A minibinder for an Actinomycetota universal stress protein

The starting design was a 63-residue, three-helix minibinder, modelled with its first helix lying against a universal stress protein from Actinomycetota. All structures and binding outcomes here were predicted in silico, and none was measured.

Target sequence: MNNHAPQKRQIIVGVDGSPNSEKALDWAVAYAHAGDTVTLVSSWSPVIVPAEMAMSYTFDDTGARTILDTEHKRIAKAAAGRDITINTHFENNDPRNALLGLKSDLIVVGARGHGAVMGLLLGSVADHVSRHAKVPVVIVPAH

Starting binder sequence: QYSFFFLYVMLYNVIETGKYKEWTKEQKERFVSFMRKEAKKMSPEDRKAFLKKLEEVIKAFKQ

Structure prediction before any mutation:
Amino acid sequence: MNNHAPQKRQIIVGVDGSPNSEKALDWAVAYAHAGDTVTLVSSWSPVIVPAEMAMSYTFDDTGARTILDTEHKRIAKAAAGRDITINTHFENNDPRNALLGLKSDLIVVGARGHGAVMGLLLGSVADHVSRHAKVPVVIVPAH
Amino acid sequence: QYSFFFLYVMLYNVIETGKYKEWTKEQKERFVSFMRKEAKKMSPEDRKAFLKKLEEVIKAFKQ
């Protein structure tokens, strides 16, 4: 008697180190089934540096990569022993383009991550991705 | 307008690169003052996480 394995999925999650994005990542890993891949996606493309940080412009993407690595280590430890693959993907790009450009079966983002503006229901990443994605999008609320 | 992520990355950069060791006391003070001002614009949850990381930077500045 043959049993078919559950279909393996590629789940991608937008990660920026904020509390809401951490909740989105936690949700995605809890949601994943055996055989799924969860890829943490971060991006960095600074255009303007405040004058107070001009002396620190040697800060390229190091901090963004460190935030991604830190979250990867945290979630990989939390998921230890589970049959899921946890990967990272980093681009020097806009987070909206990075999330929409990757092949995936599901996109997970926080409601108020990158580009959130006080008083708006959704941040710009969640709003744009949910309108343009060709796969389901899960938006994890802030509170 | 600087997003939470942009500012949060800058805090990590300060710690990870160690370049702050070349900064004057005045430069360190301006950096902290700027970050505290930006933190006031954040949601309560984001501000708490941000200020926790900023405290690590301030501790590093006192080395």

On the binder's first helix, Phe5, Phe6, Val9 and Met10 gathered around target Trp44, while Tyr12, Asn13 and Glu16 followed the target helix spanning Thr62 to Ile67. The binder's second helix covered target Pro50, Glu52, Met53 and Met55. Its third helix touched target Pro19, and binder Glu45 formed a salt bridge with target Lys23.

1. N13S performed about the same in silico as the starting design. On the first helix, Asn13 had touched target Phe59 and hydrogen-bonded to the backbone of Gly63. Serine kept the hydrogen bond but lost Phe59, while binder Thr17 gained a contact with target Thr62. These changes may have offset each other, and the starting design remained the running best.

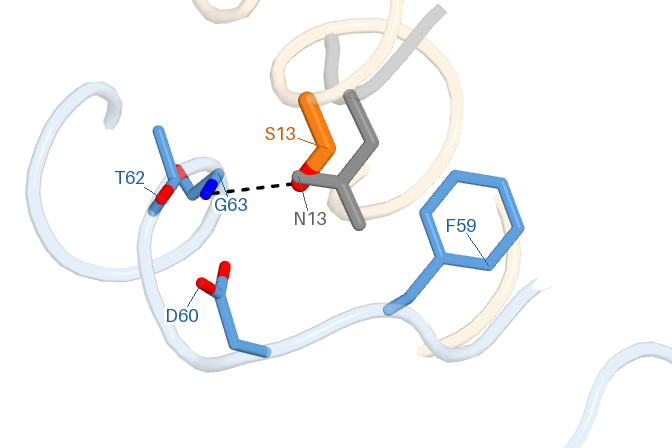
N13S beside target Phe59, Asp60, Thr62 and Gly63, with the old side chain gray, the new one orange and target residues blue. Only one of the repeated predictions is pictured each time, with dashes for its possible hydrogen bonds; a bond that most other predictions lack is treated as absent in the text.

2. Y2W with Y12E had a negative predicted effect. Binder Tyr2 had rested on target Pro50 from a loop, and Tyr12 had covered target Gly63, Thr66 and Ile67. The variant could not be placed reliably, so either the bulkier ring at position 2 or the exchange of a ring for a charge at position 12 could have been responsible. Neither was kept.

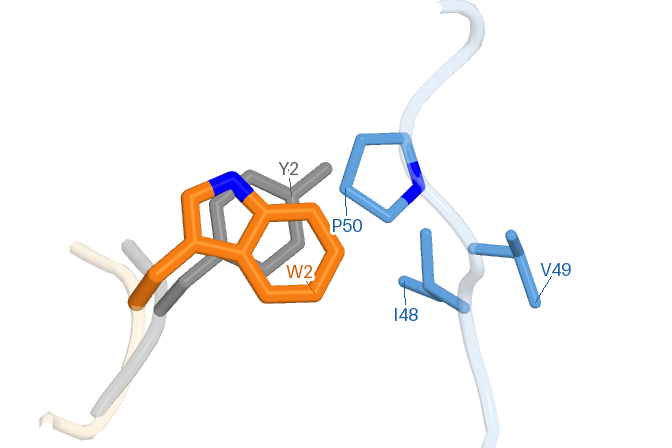
Y2W near target Ile48, Val49 and Pro50, with the variant laid onto the earlier design's pose.

3. Y12Q with E16Q underperformed in silico and was dropped. The original residues, a turn apart on the first helix, had both touched target Thr66. Two glutamines removed an aromatic surface and a negative charge, but their contacts were uncertain and their effects could not be separated.

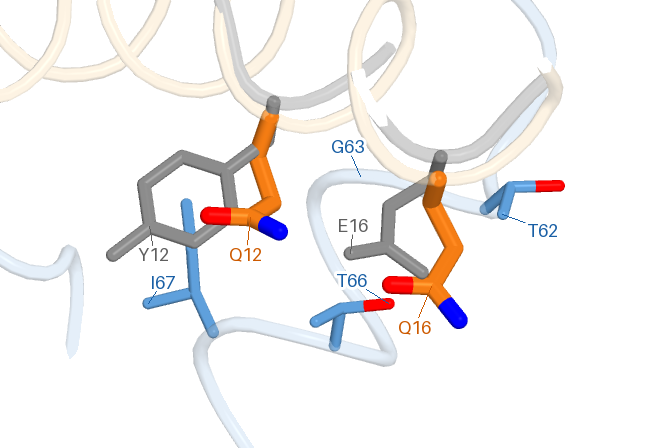
Y12Q and E16Q beside target Thr62, Gly63, Thr66 and Ile67.

4. For N13R, the predicted effect was negative, so asparagine stayed. No dependable structure emerged. Since asparagine and serine had both reached the backbone of target Gly63, a reasonable inference was that this site suited a short polar group better than a long, charged one.

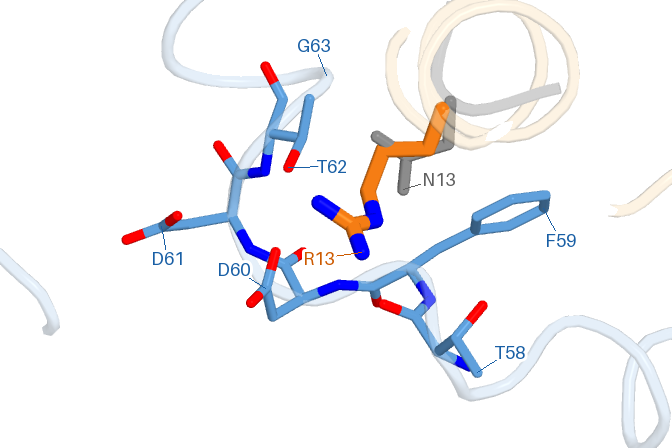
N13R near target Phe59, Asp60 and Gly63, with the variant laid onto the earlier design's pose.

5. E16R underperformed the running best in silico and was set aside. Binder Glu16 had lain against target Thr66 without forming a salt bridge to the target. That contact did not explain the cost of reversing the charge, and the arginine's placement was unresolved.

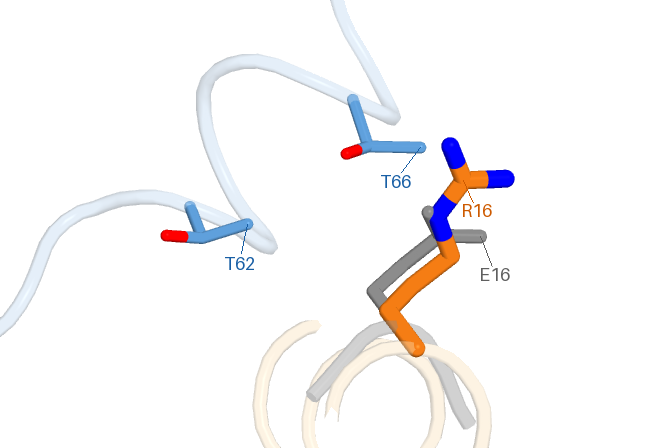
E16R beside target Thr62 and Thr66.

6. The predicted effect of F4L was negative. Phe4, near the start of the first helix, had packed against target Ser18. Leucine preserved hydrophobicity but not the broad, flat ring, so shape may have mattered, although there was no trustworthy pose to confirm it. Phenylalanine was retained.

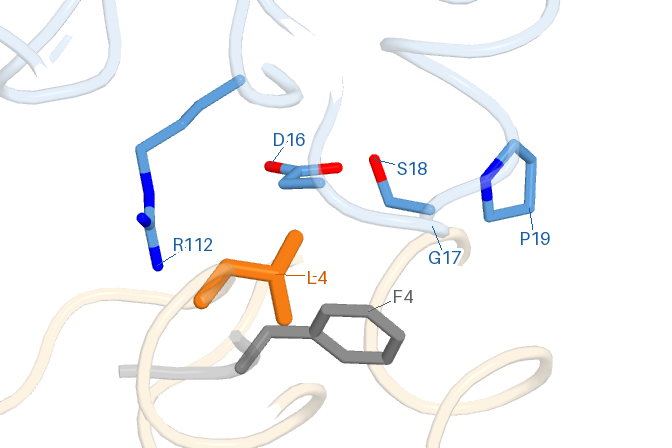
F4L near target Asp16, Gly17, Ser18, Pro19 and Arg112.

7. V9I underperformed in silico and was not carried forward. Binder Val9 had sat between target Trp44, Gly63 and Ala64, close to the target helix. Isoleucine added only one carbon, which suggested there was little spare room, though the variant's own contacts remained unknown.

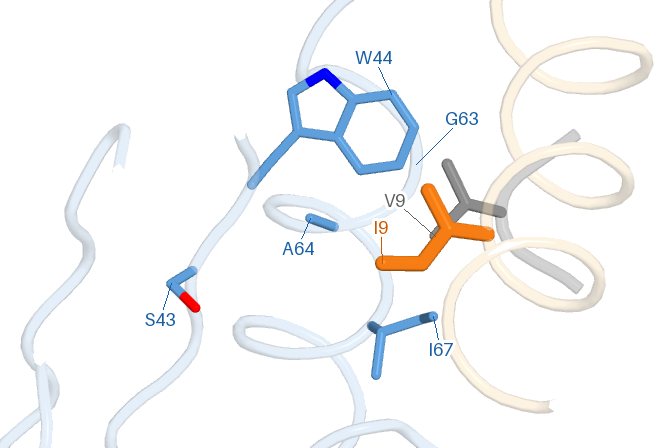
V9I among target Trp44, Gly63, Ala64 and Ile67.

8. N13V had a negative predicted effect, leaving the running best unchanged. Valine's branched, nonpolar side chain could not offer the hydrogen bond to target Gly63 that asparagine and serine had made. With no reliable model of the complex, lost polarity and awkward shape were both plausible causes.

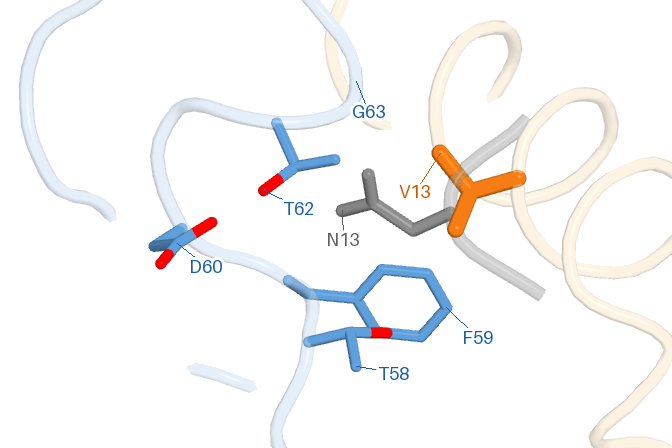
N13V beside target Phe59, Asp60, Thr62 and Gly63.

9. With A49D, the binder underperformed in silico, and alanine was kept. Ala49 on the third helix had touched target Pro19. The new arrangement was uncertain, but pressing a carboxylate against proline's nonpolar ring would probably strip water from the charge without supplying a partner.

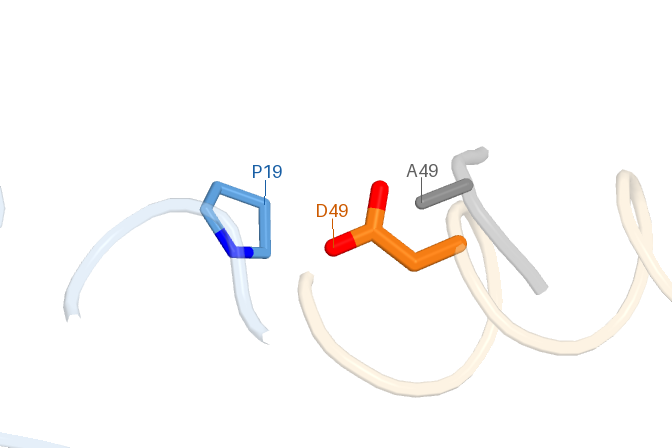
A49D beside target Pro19.

10. S43D had a positive predicted effect. Ser43, in a binder loop, had made no consistent contact with the target, whereas aspartate packed against target His114. The slightly longer, acidic side chain may have suited this polar edge of the site, although no salt bridge appeared. This variant became the running best.

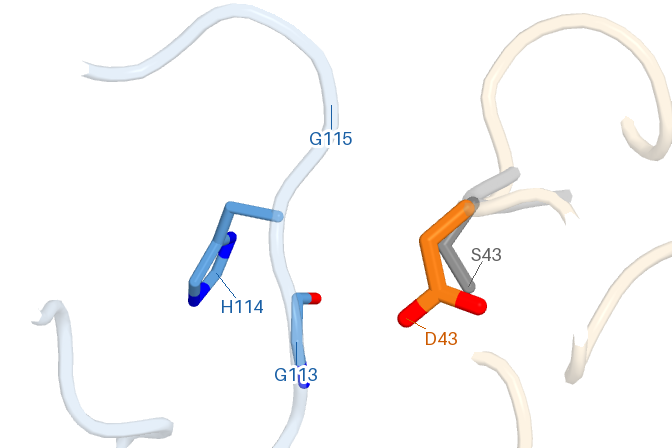
S43D beside target Gly113, His114 and Gly115.

11. F5R with R30D underperformed by a wide margin in silico and was discarded. Binder Phe5 had packed against target Asp16, Trp44 and Ala64, while Arg30 on the second helix had only grazed target Glu52. The variant had no clear binding mode. Burying a charge in the ring's place could have been costly, as could bringing an acid near Glu52, but neither mutation was tested alone.

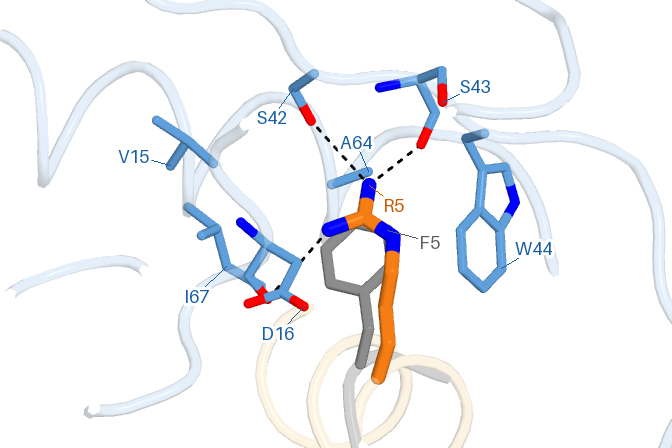
F5R among target Asp16, Trp44, Ala64 and Ile67.

12. For Y8R with D43S, the predicted effect was negative. Tyr8 on the first helix had contacted target Gly17 and Ile67, a surface offering arginine no opposite charge. The reversion also removed the aspartate that had met target His114. The new contacts could not be established, and either change might have contributed, so Tyr8 and Asp43 stayed.

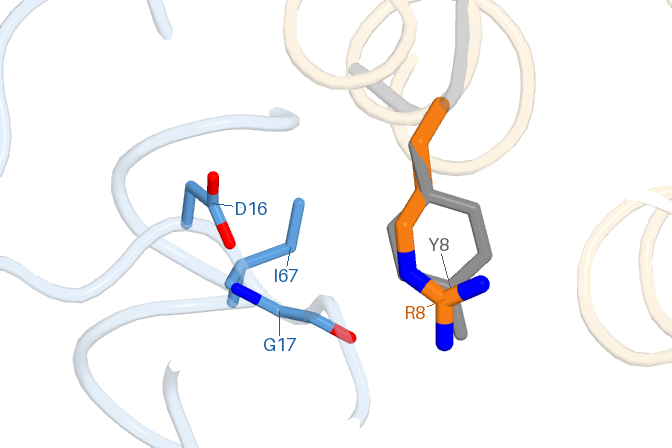
Y8R near target Asp16, Gly17 and Ile67.

13. F6Q with R30K outperformed the running best in silico, and both were carried forward. Binder Phe6 had by then been touching target Trp44, Val47 and Val49, and glutamine kept the first two. Lys30 lay against target Met53, whereas Arg30 had merely brushed Glu52. Elsewhere, binder Met10 traded target Met53 for Val47, binder Trp23 reached target Phe59, and binder Lys37 formed a salt bridge with target Glu52. Binder Met35 lost target Met53, and binder Asn13 lost its hydrogen bond to Gly63. The benefit may have come from this wider repacking and could not be assigned to either mutation.

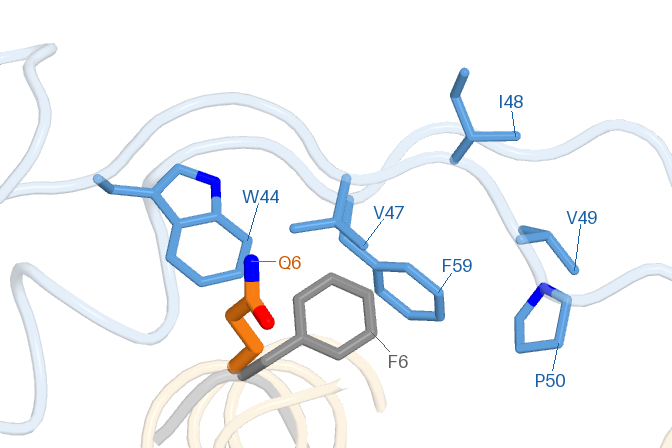
F6Q among target Trp44, Val47, Val49, Pro50 and Phe59.

14. F4Q had a negative predicted effect and was not kept. Glutamine gave up the ring's packing against target Ser18 and only skimmed Arg112. New contacts appeared, including a hydrogen bond from binder Asn13 to target Tyr57, but binder Gln6, Trp23 and Glu45 lost target Trp44, Phe59 and Pro19, respectively. Together with F4L, this suggested that the ring helped seat the helix.

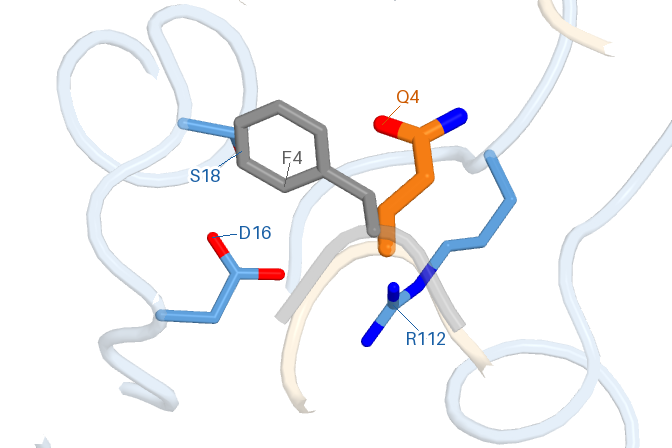
F4Q near target Asp16, Ser18 and Arg112.

15. The predicted effect of V9A was strongly positive, making it the running best. Alanine retained valine's contacts with target Trp44 and Ala64 but not Gly63, and binder Phe5 gained packing against target Trp44 and Ile67. A smaller side chain probably let the helix settle more snugly, which also fitted the loss seen with isoleucine.

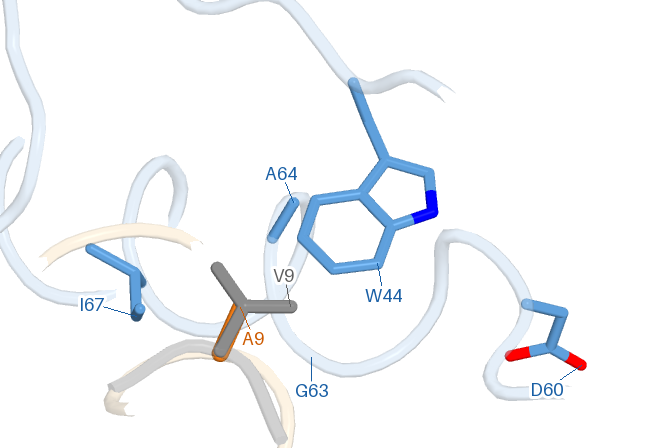
V9A among target Trp44, Gly63, Ala64 and Ile67.

16. D43S alone had an essentially neutral predicted effect, so aspartate remained. By this stage binder Asp43 only grazed target Gly113, and serine found no lasting partner. The aspartate's earlier advantage therefore seemed to depend on how the rest of the binder sat.

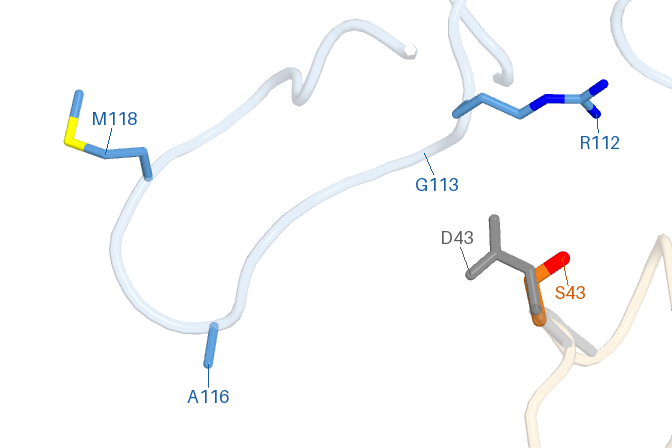
D43S near target Arg112, Gly113, Ala116 and Met118.

The best design overall came from trial 15 and carried F6Q, V9A, R30K and S43D. It far outperformed the starting design in silico, with a confidently predicted interface.

Final binder sequence: QYSFFQLYAMLYNVIETGKYKEWTKEQKEKFVSFMRKEAKKMDPEDRKAFLKKLEEVIKAFKQ

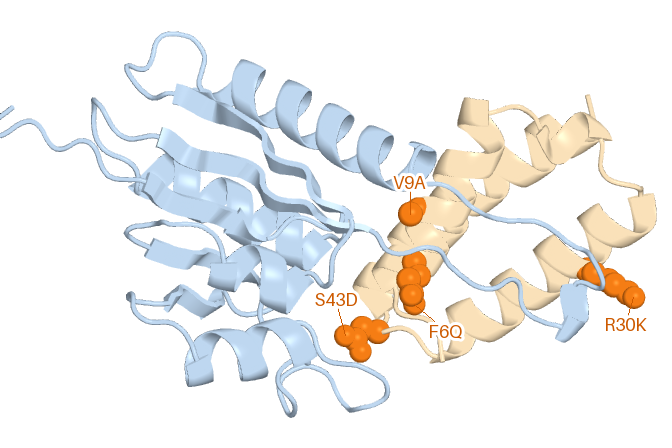
The final complex, with the target pale blue, the binder pale orange and side chains that differ from the start as orange spheres.

The predictions favored a first helix fitted closely against target Trp44 and the neighboring target helix. That meant a small alanine at binder position 9 beside an aromatic Phe5, with Phe4 against target Ser18 and Arg112. Position 13 suited a short polar side chain, and its asparagine ended up hydrogen-bonded to target Asp60. Glutamate was preferred to arginine at position 16, and alanine to aspartate at position 49. Binder Tyr2, Phe5, Tyr8 and Tyr12 all supplied aromatic packing, though each was changed only alongside another mutation.

Around this core, binder Met10, Trp23, Phe31 and Phe34 covered a largely hydrophobic stretch of the target from Val47 to Phe59, while binder Lys37 and Asp46 formed salt bridges with target Glu52 and Arg112. Gln6 and Lys30 were favored as a pair, and Asp43 appeared dispensable by the end. The predictions disfavored extra bulk at position 9, loss of the ring at position 4, a long charged or branched nonpolar residue at position 13, and an acid at position 49 facing target Pro19.